Side-chain changes in a minibinder designed against a TPP-binding domain

The target was a Rhodobacterales protein containing the N-terminal thiamine pyrophosphate (TPP)-binding domain of TPP enzymes. Its site was a largely helical surface with adjoining loops, addressed by a 79-residue minibinder. Every structure and binding outcome described here was computed, and none was measured.

Target sequence: MANTDFSVPASRVHDILREKGVNAVTTVPDFIQFALHDRLLNDPGMTYVECAAENQALTCAMGMYVGGMEPIVMVQNQGLFNCINTLRSVGIDANIPLVILVGAFGREFDNLGKPLTESRRVMVNRTQPVVEALKLPFYAIETPDDLPRIAEAFDTARARKQAAVVHFGYFPAWN

Starting binder sequence: MDRAELLENLLRAFEDDGPEGNDEIQMAAFGFLIARQILKSKGIDDPDDSDEEDREFLEALLEVVDDPEVREKIEEHLS

Predicted starting complex, target first:
Amino acid sequence: MANTDFSVPASRVHDILREKGVNAVTTVPDFIQFALHDRLLNDPGMTYVECAAENQALTCAMGMYVGGMEPIVMVQNQGLFNCINTLRSVGIDANIPLVILVGAFGREFDNLGKPLTESRRVMVNRTQPVVEALKLPFYAIETPDDLPRIAEAFDTARARKQAAVVHFGYFPAWN
Amino acid sequence: MDRAELLENLLRAFEDDGPEGNDEIQMAAFGFLIARQILKSKGIDDPDDSDEEDREFLEALLEVVDDPEVREKIEEHLS
């Protein structure tokens, strides 16, 4: 009903990331995930690296993974479009099981609760089809009931030795 | 996947991206060096075998990295 019904608690996302062993974040910071960014930036157990471009966030995370850390990548939906080739090389060819957290920038309010592909905004309605065209898993997080999909994304990425995308349809809440 | 397999996959991926992959390779080297420094500072350092794999990865990167600052940092780690 209210738009806030589509906000997941950033604290619950944070707890899941810690449970999965995440200790590093590479990012081009975004407004959608700002509450989660704030928690991770202030977590002494997280190495938080801000990158100039999304392809660099992916390759920095790849280097961290090879170096023995467990990173995630955080970008906006348009940031995925900026790094599709790197997503292919790192997340498919190199078999790096990175989980990529994506914020749905530009999503219109009357699309909330409906399929992302019905959005009038190209950067919203094309994100899932593009990820699926790469044959990468896409996990939509639309309400708090979807939180278990985050852990599933890590399990799938690790089992397949490929990237997986977790997509936040609305701003995570500050609690 | 063990570290040697990861290194082989990474080297292949860099070759597939050609000359434009050079910036990507530099950022990967940077990420690797950051990770190793942090793990050492926390006392979560690996056995001698991981040190050999680290060396092999960095030596392979020096063949393709051209940023002088990144090259210098890699060389300091190897020395």
């Amino acid at each position: 009903m209210a738009n806030t019904d589509f906000s997941v608690p950033a604290s619950r996302v944070h707890d899941i990331l810690r449970e999965k062993g995440v200790n590093a974040v590479t990012t081009v910071p975004d407004f959608i995930q700002f509450a989660l960014h704030d928690r991770l930036l202030n977590d002494p157990g997280m190495t938080y690296v801000e990158c100039a471009a999304e392809n660099q966030a992916l390759t920095c995370a790849m280097g961290m993974y090879v170096g023995g850390m467990e990173p995630i990548v955080m970008v906006q939906n348009q940031g995925l479009f900026n790094c599709i080739n790197t997503l292919r090389s790192v997340g498919i060819d190199a078999n790096i099981p990175l989980v990529i957290l994506v914020g749905a920038f530009g999503r219109e309010f009357d699309n909330l609760g409906k399929p992302l592909t019905e959005s009038r905004r190209v950067m919203v309605n094309r994100t899932q089809p593009v990820v699926e065209a790469l044959k990468l898993p896409f996990y939509a997080i639309e309400t708090p009931d979807d939180l278990p999909r985050i852990a599933e994304a890590f399990d799938t990425a690790r089992a397949r030795k490929q990237a997986a995308v977790v997509h936040f349809g609305y701003f995570p809440a500050w609690n | 996947m063990d570290r040697a397999e990861l290194l082989e996959n990474l080297l292949r991926a860099f070759e597939d991206d050609g000359p434009e992959g050079n910036d990507e390779i530099q950022m990967a080297a940077f990420g690797f060096l950051i990770a190793r420094q942090i793990l050492k500072s926390k006392g979560i350092d690996d056995p001698d075998d991981s040190d050999e794999e680290d060396r092999e990865f960095l030596e392979a990167l020096l063949e393709v990295v051209d940023d002088p600052e990144v090259r210098e940092k890699i060389e300091e780690h190897l020395s």

Step 1. The predicted affinity of the M27A variant, set against the starting design, came out ahead, and the change was kept. Alanine, in binder helix 2, touched target Q56 and C60 just as methionine had, while binder E24 gained contact with target N55, and binder A28 with target T59. The shorter side chain probably let the helix settle closer.

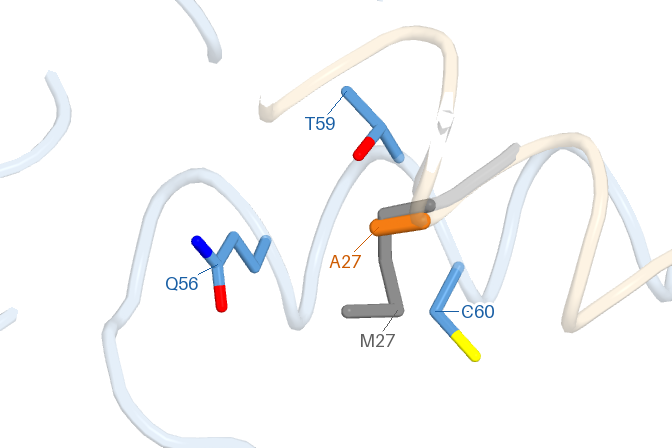
M27A beside target Q56, T59 and C60, with the old side chain in gray, the new one in orange and target residues in blue. In every panel, a dashed line is a polar contact in that particular model; the text follows the consensus of the predictions, so the two can differ.

Step 2. R3I+A28K gave a large loss of predicted affinity and was dropped. In binder helix 1, R3 had hydrogen-bonded to the backbone of target V66, while A28 had rested against target T59. The variant could not be placed reliably on the target. Isoleucine cannot make that side-chain bond, and lysine may have been too long for the space, but the two effects were not separated.

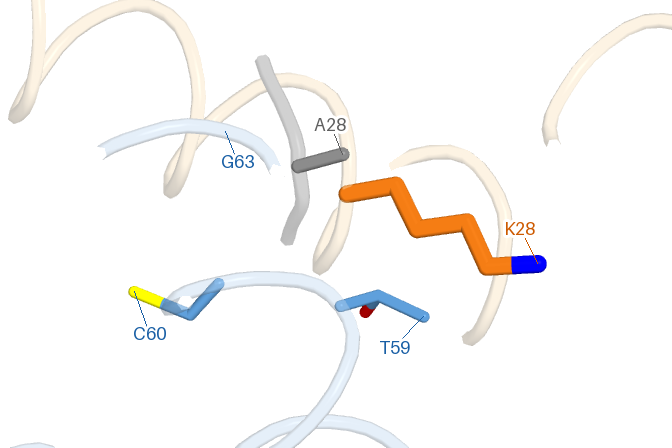
A28K near target T59, C60 and G63, with the variant laid onto the earlier design's pose.

Step 3. The A27R+A28E+F32E variant showed far poorer predicted binding and was discarded. The two alanines had lain against target Q56, T59 and C60, and binder F32 had covered target G63, V66 and G67. No dependable model of the complex emerged. Burying charges on this uncharged surface was probably costly, although no single change could be blamed.

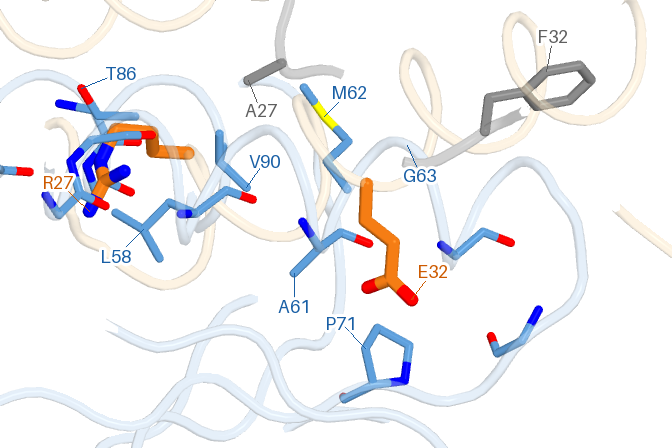
F32E and A27R among target residues including N55, M62, G63 and Y65, with the variant laid onto the earlier design's pose.

Step 4. For R36Q, the prediction was a decline in affinity from the best design so far, so arginine stayed. Glutamine, in helix 2, preserved the hydrogen bond to the backbone of target G67 but lost the packing there. Binder R3 gained contact with target V66, while binder N9 lost its bond to target A94 and binder I38 left target T47. Arginine's greater reach may have steadied this edge.

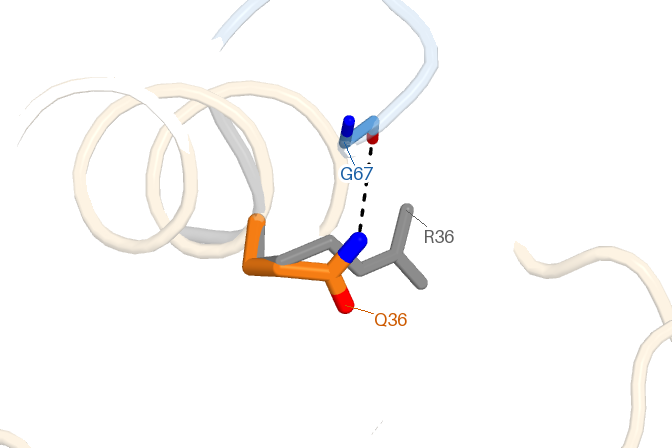
R36Q beside target G67.

Step 5. L10M+A13V was expected to raise affinity, and both changes were carried forward. In helix 1, methionine maintained leucine's contact with target M62. Valine extended alanine's contact with target S89 to include D93 and A94. A modest increase in nonpolar bulk plausibly filled the interface better, though neither change was tested alone.

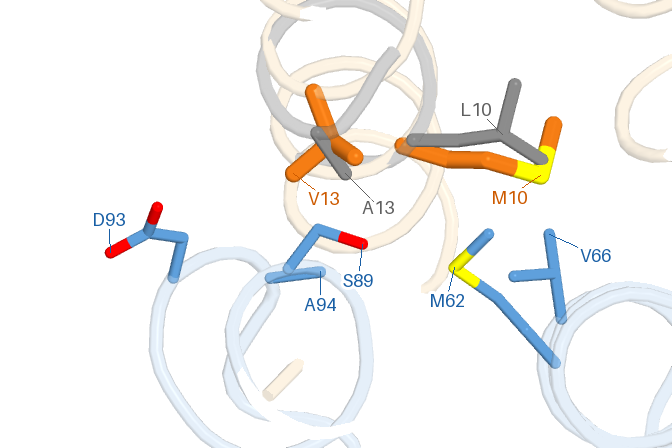
A13V and L10M with target M62, V66, S89, D93 and A94.

Step 6. The modelled affinity of L39M came out about even with the best design so far, and leucine remained. Both side chains lay against target G68 and M69 from helix 2, suggesting that this loop accepted either medium-sized hydrophobic residue.

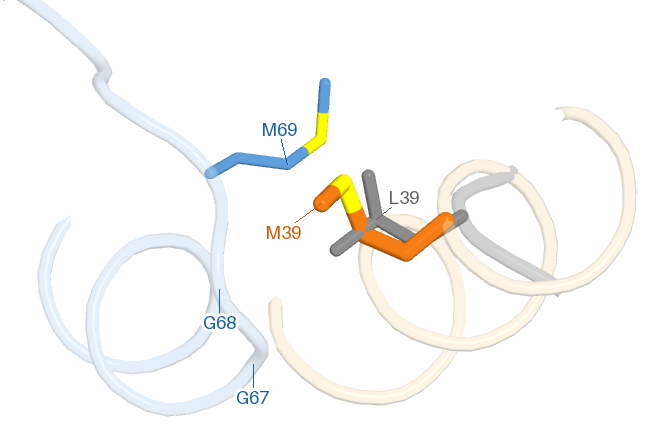
L39M beside target G67, G68 and M69.

Step 7. M1Q+A27E produced a loss of predicted affinity and was not kept. The binder's first residue moved from target N95 to K161. E27 still touched target Q56 and formed a hydrogen bond to T59, but left C60. Binder D23 and E24 lost their contacts with target Q56 and N55, respectively, although binder F32 gained a backbone bond to target G63. The results at position 27 were consistent with a preference for a small side chain, but M1Q may have contributed here.

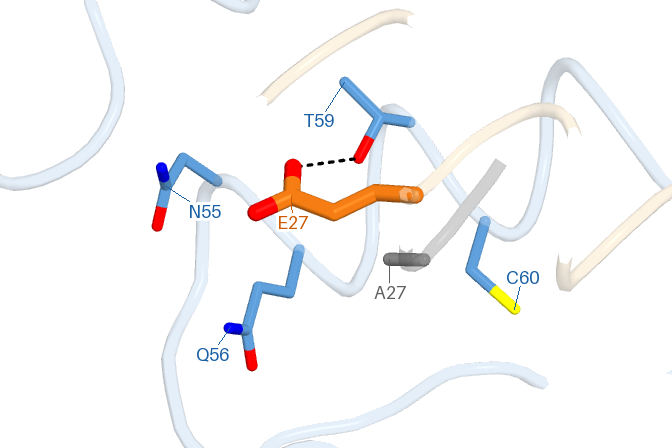
A27E among target N55, Q56, T59 and C60.

Step 8. The F57H variant showed essentially unchanged predicted binding and was set aside. Phenylalanine, in binder helix 3, had touched target V66, whereas histidine made no persistent contact. Binder L7 now reached V66, perhaps compensating, and binder F14 left target T59.

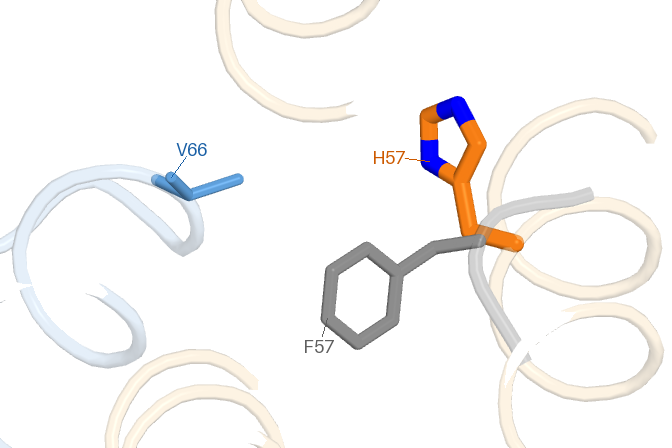
F57H near target V66.

Step 9. V13Y+A35F brought a steep decline in computed affinity and was rejected. Binder V13 had fitted against target S89, D93 and A94, and binder A35 against target M64, G67 and M69. The variant's placement was too uncertain to assign contacts. One or both aromatic rings probably exceeded the available room.

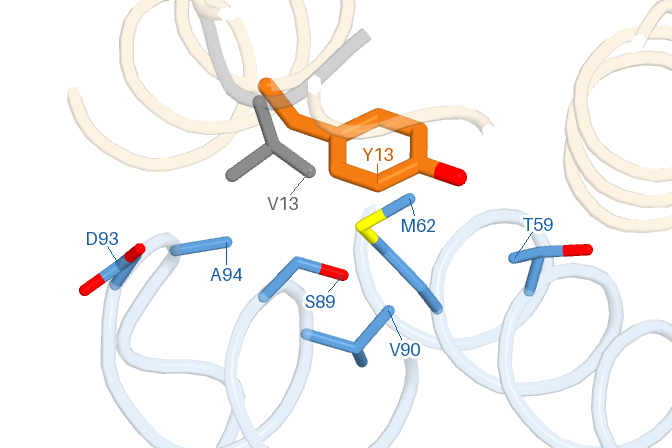
V13Y among target T59, M62, S89, V90, D93 and A94.

Step 10. N9G+I34R was expected to leave affinity roughly intact and was not adopted. Glycine, in helix 1, gave up asparagine's hydrogen bond to the backbone of target A94 and only grazed that residue. Arginine, in helix 2, made firmer contact with target T47 than isoleucine had. Binder V13 shifted from target D93 and A94 toward M62 and V90. The gains and losses may have cancelled.

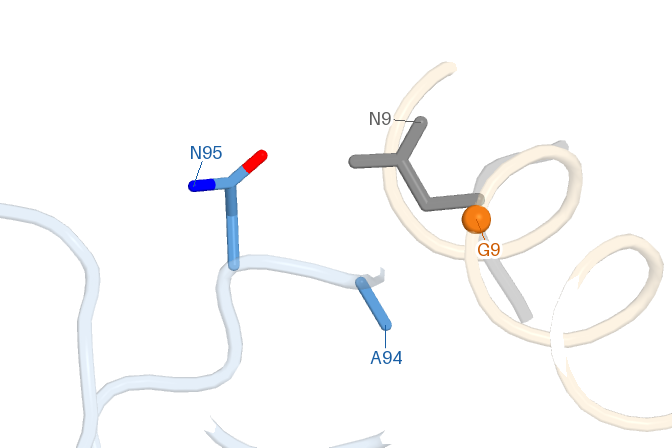
N9G beside target A94 and N95.

Step 11. Against the best design so far, the predicted affinity of E24Y came out about level, so glutamate was retained. Tyrosine reproduced its hydrogen bonds to target N55 and T86 and its backbone bond to T59, and added packing against T86. Binder M10 reached target V66, while binder D23 left target Q56. This helix 2 position apparently did not require a negative charge.

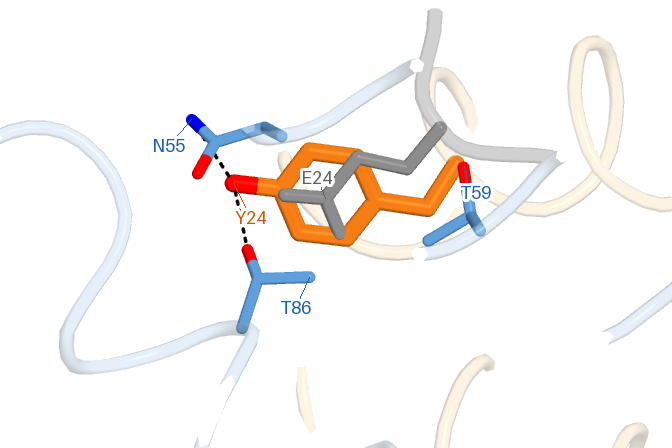
E24Y with target N55, T59 and T86.

Step 12. R3I+L6N led to a loss in modelled affinity and was dropped. At this stage, either residue at position 3 only brushed target V66, and asparagine retained leucine's contacts with target Y65 and V66. The contacts therefore did not explain the loss, though a polar amide may suit that hydrophobic patch poorly. The decline was milder than in step 2, which shared R3I, pointing to A28K as a contributor there.

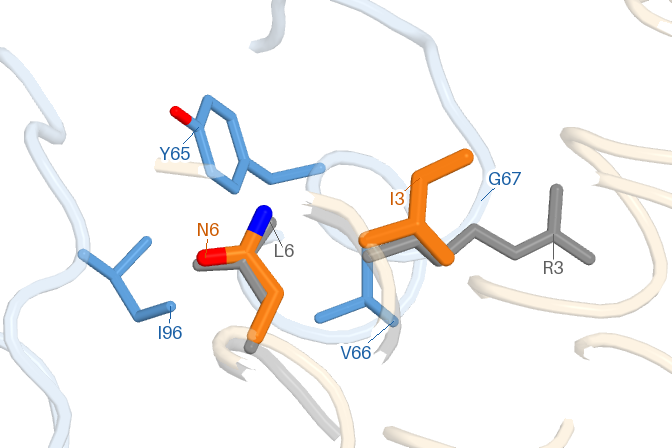
L6N and R3I near target Y65, V66, G67 and I96.

Step 13. The L7Y variant showed better predicted binding and became the best design so far. Leucine had made no lasting target contact, whereas tyrosine reached from helix 1 to target V66. Binder M10 gained target G63 and V66, binder V13 exchanged target D93 and A94 for M62, and binder F14 left target T59. Fuller burial of the nonpolar V66 was a likely benefit.

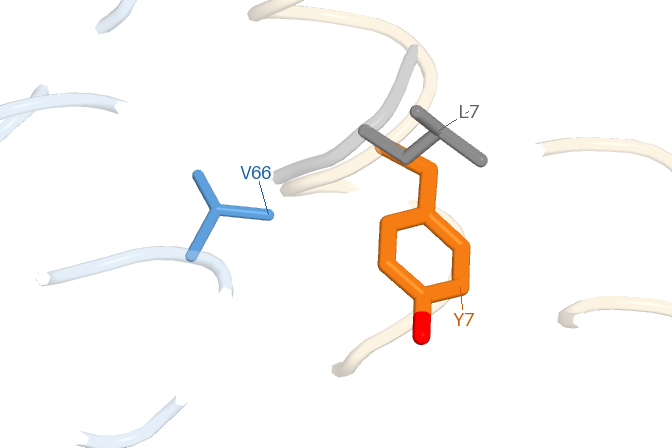
L7Y beside target V66.

Step 14. For F14L+E20L, the prediction was an improvement in affinity, and both changes were kept. Position 14, in helix 1, only skimmed target M62 with either residue. In the following loop, L20 met target T86, where glutamate had made no stable contact. Binder V13 regained target D93 and A94 but lost S89. Leucine against threonine's methyl group could explain the gain, although the pair was tested only together.

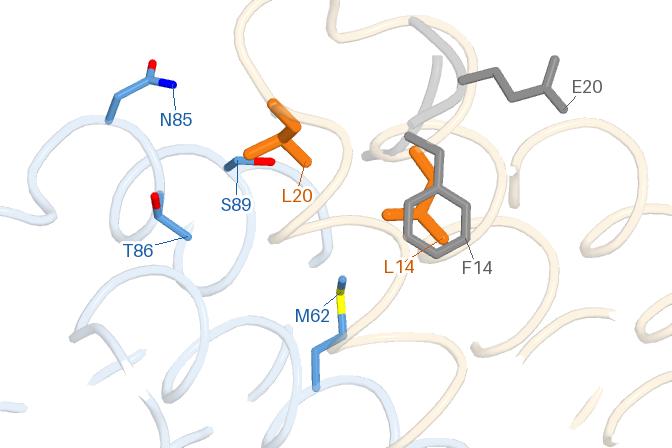
E20L and F14L with target M62, N85, T86 and S89, with the old binder laid onto the new pose.

Step 15. P19Q+F30L+D66T was expected to increase affinity, and all three changes were retained. Proline, in the loop after helix 1, had scarcely reached target N85 and R88. Q19 hydrogen-bonded to R88 and, through its backbone, to N85. Binder positions 30 and 66 had no consistent target contact before or after. The new bonds offered the simplest explanation, but indirect effects of the other changes were not excluded.

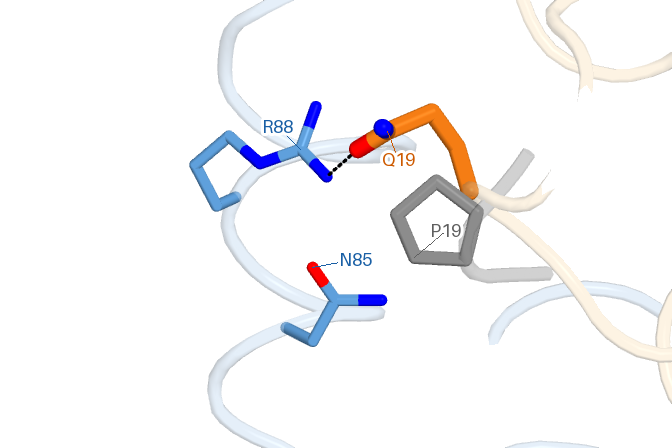
P19Q with target N85 and R88.

Step 16. The computed affinity of N22D+D48P came out about even with the best design so far, and neither change was kept. Binder positions 22, in helix 2, and 48, in a loop, stayed clear of the target with either residue, which probably explained their small effect.

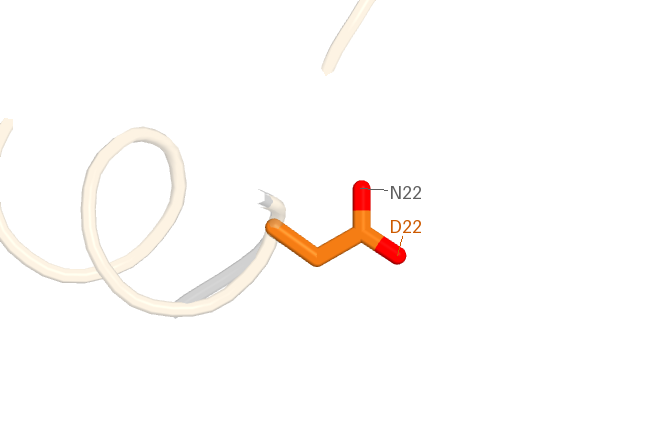
N22D, with no target residue close enough to be drawn.

The best design overall came from step 15 and carried L7Y+L10M+A13V+F14L+P19Q+E20L+M27A+F30L+D66T. Its predicted binding was far better than that of the starting design, and its interface was modelled with confidence.

Final binder sequence: MDRAELYENMLRVLEDDGQLGNDEIQAAALGFLIARQILKSKGIDDPDDSDEEDREFLEALLEVVTDPEVREKIEEHLS

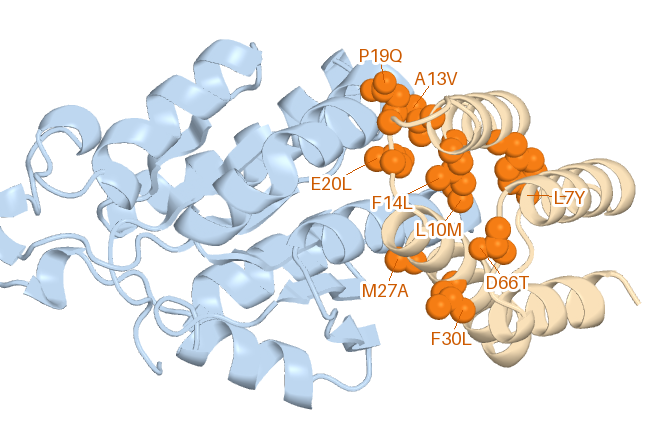
The whole final complex, with the target in pale blue, the binder in pale orange and side chains that differ from the start as orange spheres.

The predictions favored a hydrophobic cover over target M62 to M69, supplied by binder L6, Y7, M10, F32 and L39, with methionine also tolerated at 39. They favored small residues where the helices came close to the target: alanine at binder positions 27, 28 and 35, and valine at 13. Around this core, the preferred design had L20 against target T86, Q19 bonding to target N85 and R88, and a hydrogen-bonding side chain at 24, for which glutamate and tyrosine served about equally. Arginine was preferred to glutamine at 36. On the evidence of combined changes, the features to avoid were charges at 27, 28 and 32, aromatic bulk at 13 and 35, and a polar residue at 6 together with loss of R3.